The target is an HNH domain-containing protein from unclassified Caudoviricetes.

Target sequence: MGKKRRHTRVPPKPKSYSRALPGQCRFCAKPIFKNGFIHKRAQWHPMCALTWTIMNSPKDARRFVFIRDHGICAHCNYDCSPQGPDHARQIVQKLMQGFEVRKLGNWQLDHIVPLFAAQGNPDMWKLPNMQTLCEKCHVKKSKQDNETYSEFLCS

Starting nanobody, numbered sequentially along its chain: QVQLQESGGGLVQAGGSLRLSCAASERISDFVTVGWFRQAPGREREFLAQIMLIIDFPYYAESVKDRTTISRDNAKNTVYLEMNNLNADDTGIYFCAASDSYGYVTEEGYDYWGQGTQVTVSS

Structure prediction before any mutation:
Amino acid sequence: MGKKRRHTRVPPKPKSYSRALPGQCRFCAKPIFKNGFIHKRAQWHPMCALTWTIMNSPKDARRFVFIRDHGICAHCNYDCSPQGPDHARQIVQKLMQGFEVRKLGNWQLDHIVPLFAAQGNPDMWKLPNMQTLCEKCHVKKSKQDNETYSEFLCS
Amino acid sequence: QVQLQESGGGLVQAGGSLRLSCAASERISDFVTVGWFRQAPGREREFLAQIMLIIDFPYYAESVKDRTTISRDNAKNTVYLEMNNLNADDTGIYFCAASDSYGYVTEEGYDYWGQGTQVTVSS
Repeated sequence: MGKKRRHTRVPPKPKSYSRALPGQCRFCAKPIFKNGFIHKRAQWHPMCALTWTIMNSPKDARRFVFIRDHGICAHCNYDCSPQGPDHARQIVQKLMQGFEVRKLGNWQLDHIVPLFAAQGNPDMWKLPNMQTLCEKCHVKKSKQDNETYSEFLCS
Repeated sequence: QVQLQESGGGLVQAGGSLRLSCAASERISDFVTVGWFRQAPGREREFLAQIMLIIDFPYYAESVKDRTTISRDNAKNTVYLEMNNLNADDTGIYFCAASDSYGYVTEEGYDYWGQGTQVTVSS
């Protein structure tokens, strides 16, 4: 039993998510400034909002992993993009212009430290803990994760 | 108001290089995207490069891709634009811009602008 469970895929909410005062960021609890003054109507720093979106939205996480990795498997360098490197660059250009792209290739977004072993560490839901794996490498990595992190599997 | 300040402009010899800096009054890492534009005399402002800060991902206009590098240094709160093999067509005012959003390559996608720095390329 080494598969991710539904509830372990939900990132931990920051303490400030529901407790931030007007002008405090819901992600980092720090003040939000505009023109040198606290911006009491704002709820998020832009980078914090993007970070939370990537953590909380599998669709957005996959989008940003593709922009970074272009569909290249981190373990074997196989090109998982829909139609090769030229097409992958075109997809990245569309994503950078705000267009939606439905097909990003046949690859798995893999958490380097699996989420079942995250122990509530929010960094495990961030881009540095995400990689592109082809199906073959993903299967191999998942088996290795079960062995490496067996203490966090259900008892 | 967020203040962006460009520096490093001036007179450059044809075939030479430039390195421009963009500093922010707030932390540069608080923006999602930082970009560079330029405006030659009598022409519209044109996109050169941008960097998406969450993944340090550079994106370049095709016309300058081969000779241009955008980078950042969080410790110095600065984004840099380097451009090599300059020619007279590179003369113009260079602007740093920043956005609270990602994925923009047009002027309309940038929320904050510097005053610009003049670059003049002589033969």

All structures and binding effects here are computational predictions, not experimental measurements.

The first design combines Val32→Phe in CDR1 with Met52→Leu in CDR2, and is expected to weaken the complex. The binder's Val32 rests against the target's Pro46 and Leu50, whereas phenylalanine keeps only Leu50. Leu52, like the methionine, meets the target's Phe64 and Met96. The ring may fit poorly, but neither mutation is tested alone. The starting nanobody remains the baseline, the best design so far.

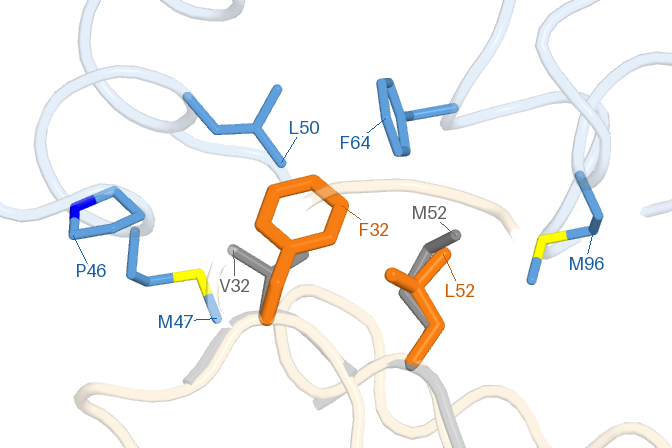
Val32→Phe and Met52→Leu near the target's Pro46, Leu50, Phe64 and Met96, with old side chains gray, new ones orange and target residues blue. These views use one predicted model apiece and draw its polar contacts as dashes; only those that persist from model to model count as bonds in the text.

For Ser29→Leu in CDR1 with Met52→Tyr, the computed verdict is severely detrimental. The binder's Ser29 only grazes the target's Met47, while Met52 lies against Phe64 and Met96. A rigid, bulky tyrosine might crowd that site, but the variant yields no reliable bound structure to inspect.

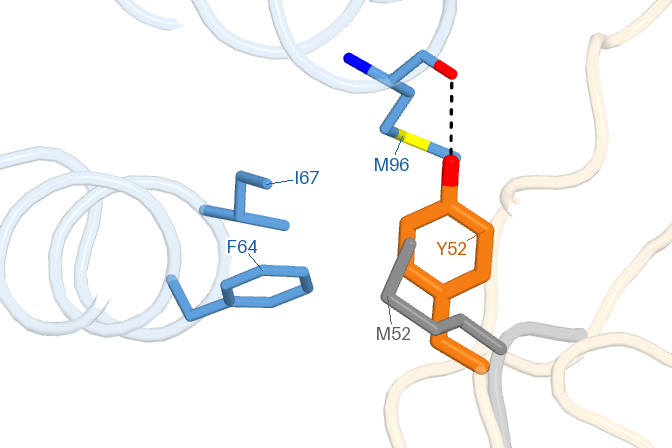
Met52→Tyr with the target's Phe64, Ile67 and Met96.

With Asp30→Pro in CDR1 and Tyr104→Pro in CDR3, the predicted interaction loses a great deal of strength. The binder's Asp30 skims the target's Pro46 and Met47, and Tyr104 makes a backbone hydrogen bond with the target's Met96. Proline restricts the backbone and lacks an amide hydrogen, so either loop could be disturbed. The model cannot place this variant with confidence.

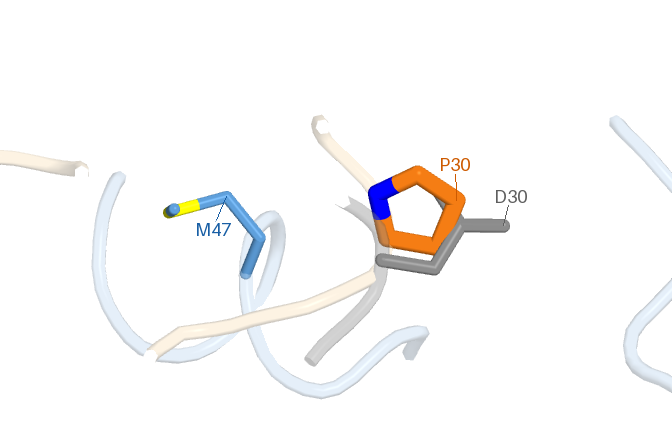
Asp30→Pro with the target's Met47.

The Phe57→Val, Tyr59→Val variant, altered in CDR2, is predicted to bind about as strongly as the baseline. The binder's Phe57 covers the target's Ile67, His70, Val92 and Met96; valine retains Ile67 and Met96. Position 59 trades the target's Gln93 for Met96. A new backbone hydrogen bond from the binder's Gly103 to the target's Gly98 may offset the lost packing. The baseline stands.

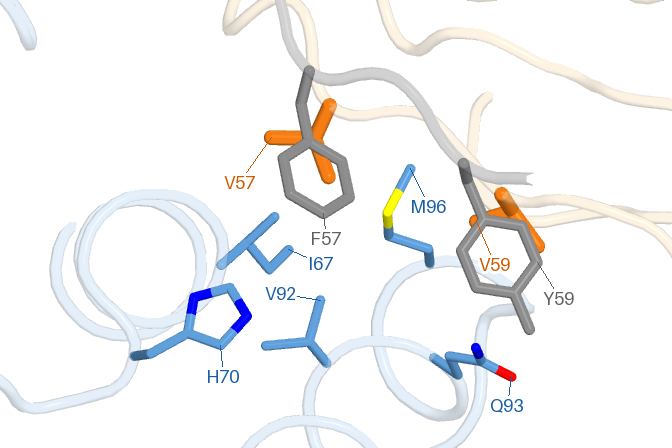
Phe57→Val and Tyr59→Val with the target's Ile67, His70, Val92, Gln93 and Met96.

Ser29→Asp with Val32→Lys is a design to drop, with far weaker predicted binding. No dependable bound structure emerges. Lysine puts a charge where valine meets the target's nonpolar Pro46 and Leu50, a plausible cost, although the aspartate's share is unknown.

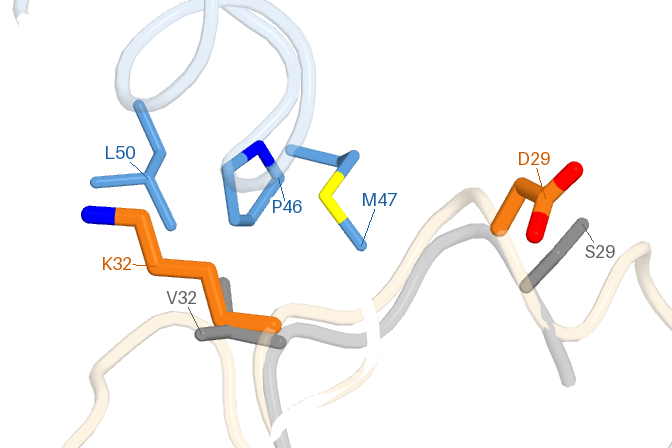
Ser29→Asp and Val32→Lys with the target's Pro46, Met47 and Leu50.

Leu53→Phe in CDR2 with Phe57→Tyr is expected to strengthen the complex. The binder's Leu53 hardly reaches the target's Met47, but phenylalanine settles against it, and aromatic rings generally pair well with methionine. Tyr57 keeps the same partners as Phe57. The binder's Ile55 also gains the target's Phe64, and the Gly103 backbone bond to the target's Gly98 appears. Both mutations enter the baseline.

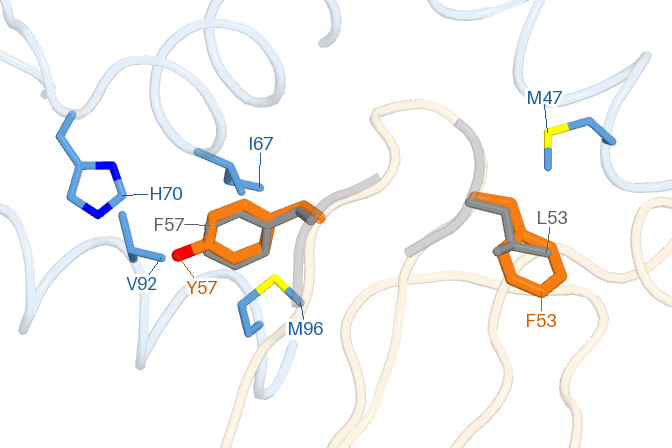
Leu53→Phe and Phe57→Tyr with the target's Met47, Ile67, His70, Val92 and Met96.

Asp100→Ala in CDR3 proves inconsequential in the prediction. Either side chain touches the target's Pro46, and the binder's Val32 picks up contact with the target's Met47 and Leu50. The carboxylate appears dispensable here, but removing it brings no benefit, so aspartate stays.

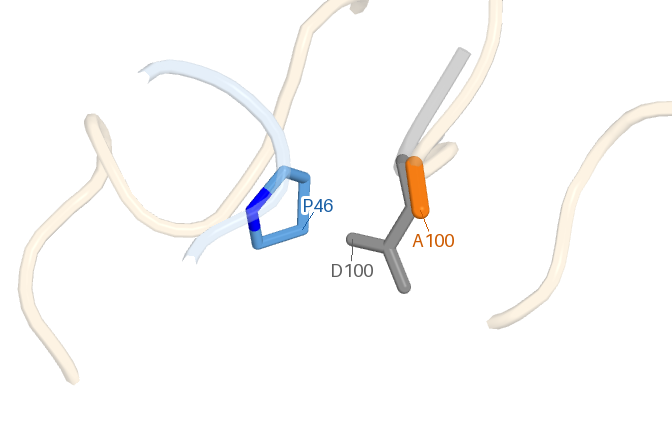
Asp100→Ala with the target's Pro46.

With Met52→Leu and Tyr57→Phe, the modelled interaction gains strength over the baseline. Both positions keep their partners, so the contacts do not readily explain the gain. Nearby, the binder's Ile55 exchanges the target's Phe64 for Arg68, and the binder's Ile54 meets the target's own Ile54. Both mutations are kept. Since Leu52 is acceptable here, Val32→Phe becomes the likelier culprit in the first design.

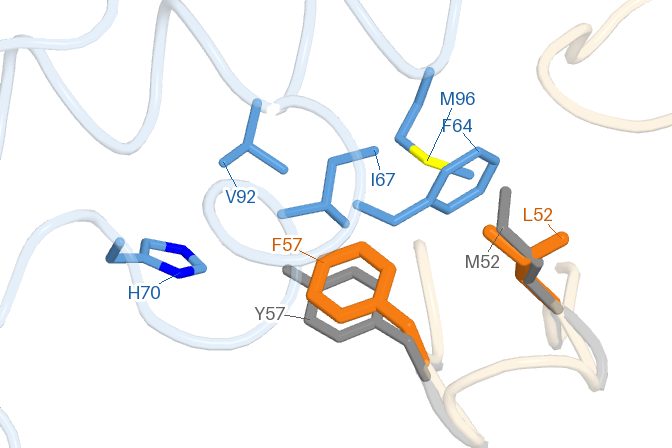
Met52→Leu and Tyr57→Phe with the target's Phe64, Ile67, His70, Val92 and Met96.

The Ser29→Glu variant is predicted to bind much as the baseline does. Glutamate, like serine, merely brushes the target's Met47, as befits a position at the rim of the interface. The binder's Gln50 gains contact with the target's Met96 to no evident effect, and the mutation is set aside.

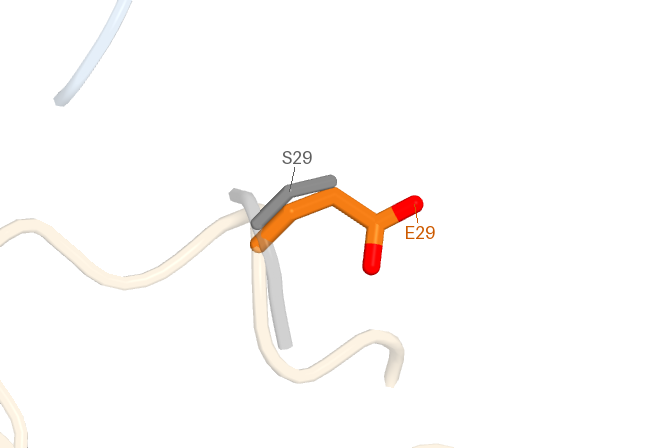
Ser29→Glu, with no target residue close enough to be drawn.

Phe57→Tyr with Tyr104→Pro brings neither gain nor loss in computed binding. Position 57 keeps its partners. The binder's Tyr104 has a backbone hydrogen bond to the target's Met96 and lies against Gln97 and Gly98; proline leaves only a faint touch on Met96. This tolerance suggests that Asp30→Pro drove the earlier large loss, though the baseline has since changed. Neither mutation is adopted.

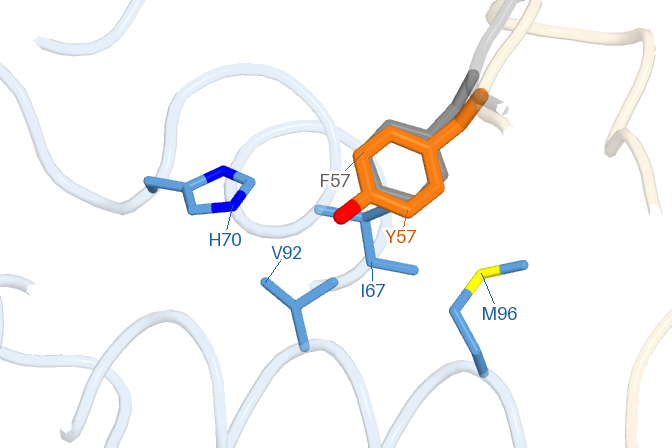
Phe57→Tyr with the target's Ile67, His70, Val92 and Met96.

Tyr102→Phe in CDR3 is expected to strengthen the complex. The binder's tyrosine hydrogen-bonds to the target's Arg63 and leans on Arg63 and Phe64. Without the hydroxyl, the ring lies among Phe64, Leu95 and Met96. The target's Met96 loses contact with the binder's Leu52, but gains packing from Tyr104 and a backbone hydrogen bond with Val105. A wholly nonpolar ring seems to suit this patch well enough to outweigh the lost bond to Arg63. Phe102 joins the baseline.

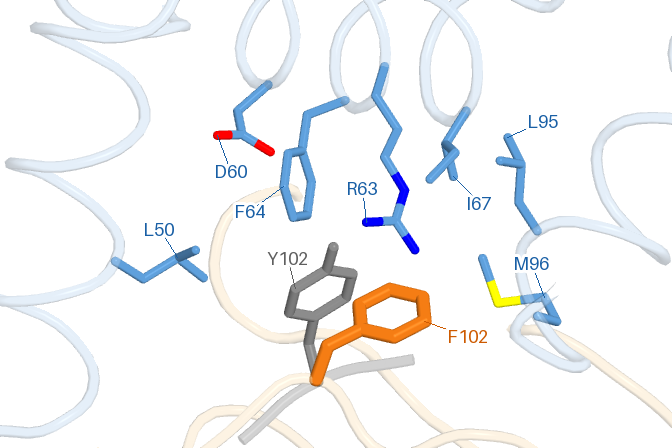
Tyr102→Phe with the target's Leu50, Arg63, Phe64, Leu95 and Met96.

For Asp100→Trp with Tyr112→Gln, both in CDR3, the computed verdict is detrimental. In the current baseline, the target's Lys34 forms a salt bridge with Asp100 and a hydrogen bond with Tyr112. Tryptophan keeps only the contact with the target's Pro46, and glutamine finds no stable partner. Hydrogen bonds from the binder's Glu26 and Val105, to the target's Asn35 and Met96 respectively, also vanish. Losing these polar links probably contributes, and the design is discarded.

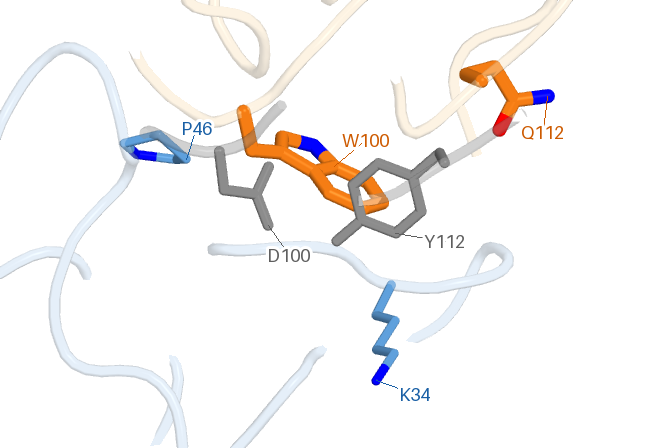
Asp100→Trp and Tyr112→Gln with the target's Lys34 and Pro46.

With Ser29→Gly, the predicted interaction keeps the strength of the baseline. The binder's residue 29 still only skims the target's Met47, and its Gln50 again reaches the target's Met96. The serine side chain apparently contributes little, and the baseline is unchanged.

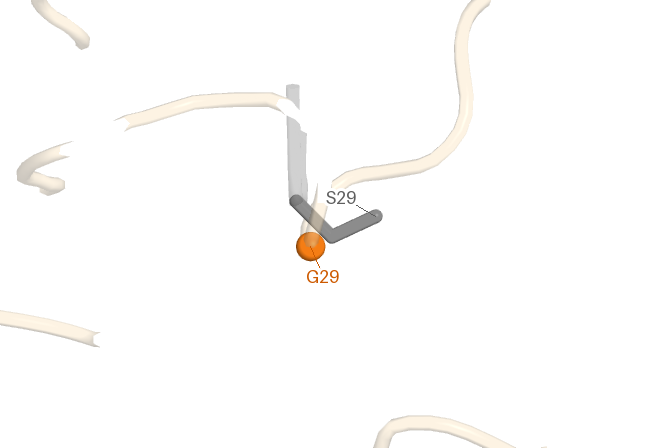
Ser29→Gly, with no target residue close enough to be drawn.

The variant with Val32→Leu and Ile54→Phe in CDR2 is predicted to bind far more weakly. Leu32 adds the target's Met47 to Pro46 and Leu50. Phe54 keeps the target's Met47, Leu50 and Leu127 and adds Thr51 and Ile54, but loses Phe64. The binder's Leu52 also leaves the target's Phe64 for Met96, and the Val105 backbone bond breaks. The extra bulk may wedge the binder out of position despite the added contacts. Both mutations are rejected.

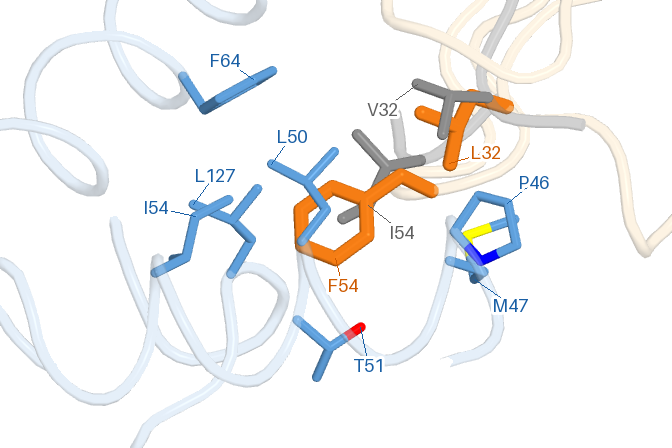
Val32→Leu and Ile54→Phe with the target's Pro46, Met47, Leu50, Thr51, Ile54, Phe64 and Leu127.

Ser29→Glu with Tyr104→Pro is a design to keep, with stronger predicted binding. Glu29 remains marginal to the target's Met47. Tyr104 spans the target's Met96, Gln97 and Gly98, while proline touches only Gln97, so the contacts do not explain the gain. With the backbone bond to Met96 now made by the binder's Val105, proline may stiffen the loop at little cost. Neither mutation is isolated on this baseline, so the credit belongs to the pair.

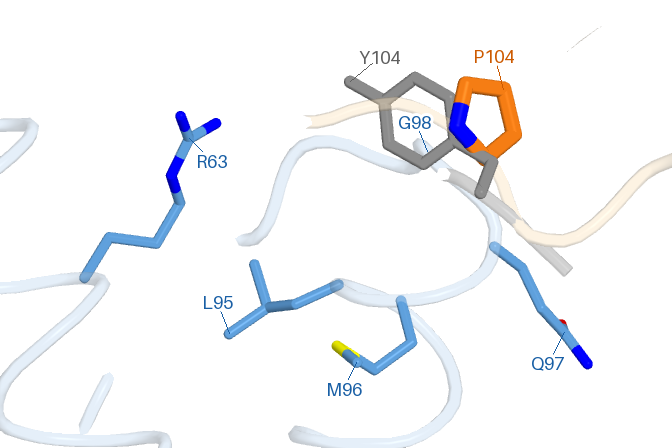
Tyr104→Pro with the target's Arg63, Leu95, Met96, Gln97 and Gly98.

This design is the best overall. It carries Ser29→Glu, Met52→Leu, Leu53→Phe, Tyr102→Phe and Tyr104→Pro, has a confidently modelled interface, and is predicted to bind far better than the starting nanobody.

Final sequence: QVQLQESGGGLVQAGGSLRLSCAASERIEDFVTVGWFRQAPGREREFLAQILFIIDFPYYAESVKDRTTISRDNAKNTVYLEMNNLNADDTGIYFCAASDSFGPVTEEGYDYWGQGTQVTVSS

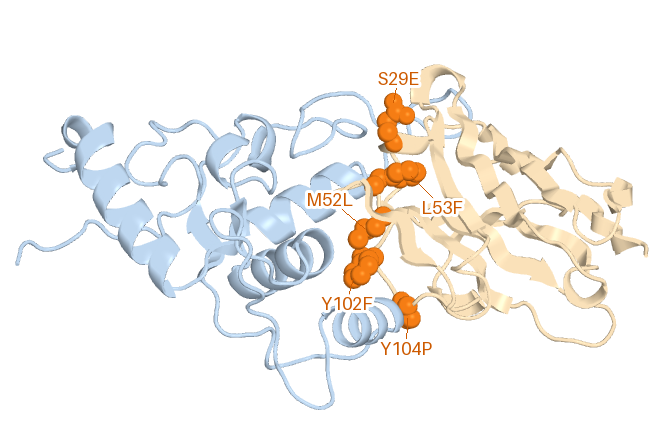
The whole final complex, with the target pale blue, the binder pale orange and side chains that differ from the start as orange spheres.

The predictions favor a binder that covers this target's nonpolar helical surfaces with side chains of well-matched size. The binder's Val32, Phe53 and Ile54 serve the target's Pro46, Met47 and Leu50, while Leu52, Ile54 and Phe102 gather around the target's Phe64. Ile55 and Phe57 extend the cover to the target's Ile67, and Phe57 and Phe102 both reach Met96. Phenylalanine is preferred to tyrosine at binder position 102, whereas positions 57 and 59 tolerate smaller nonpolar residues, and position 29 accepts serine, glycine or glutamate.

At the edges, the predictions favor keeping the hydrogen bonds from the binder's Glu26, Val105 and Tyr112 to the target's Asn35, Met96 and Lys34, respectively. Proline can fit at binder position 104. Extra bulk or charge at 32, large rings at 52 or 54, proline at 30, and removal of both partners of the target's Lys34 are best avoided, although each appears only in designs with paired mutations.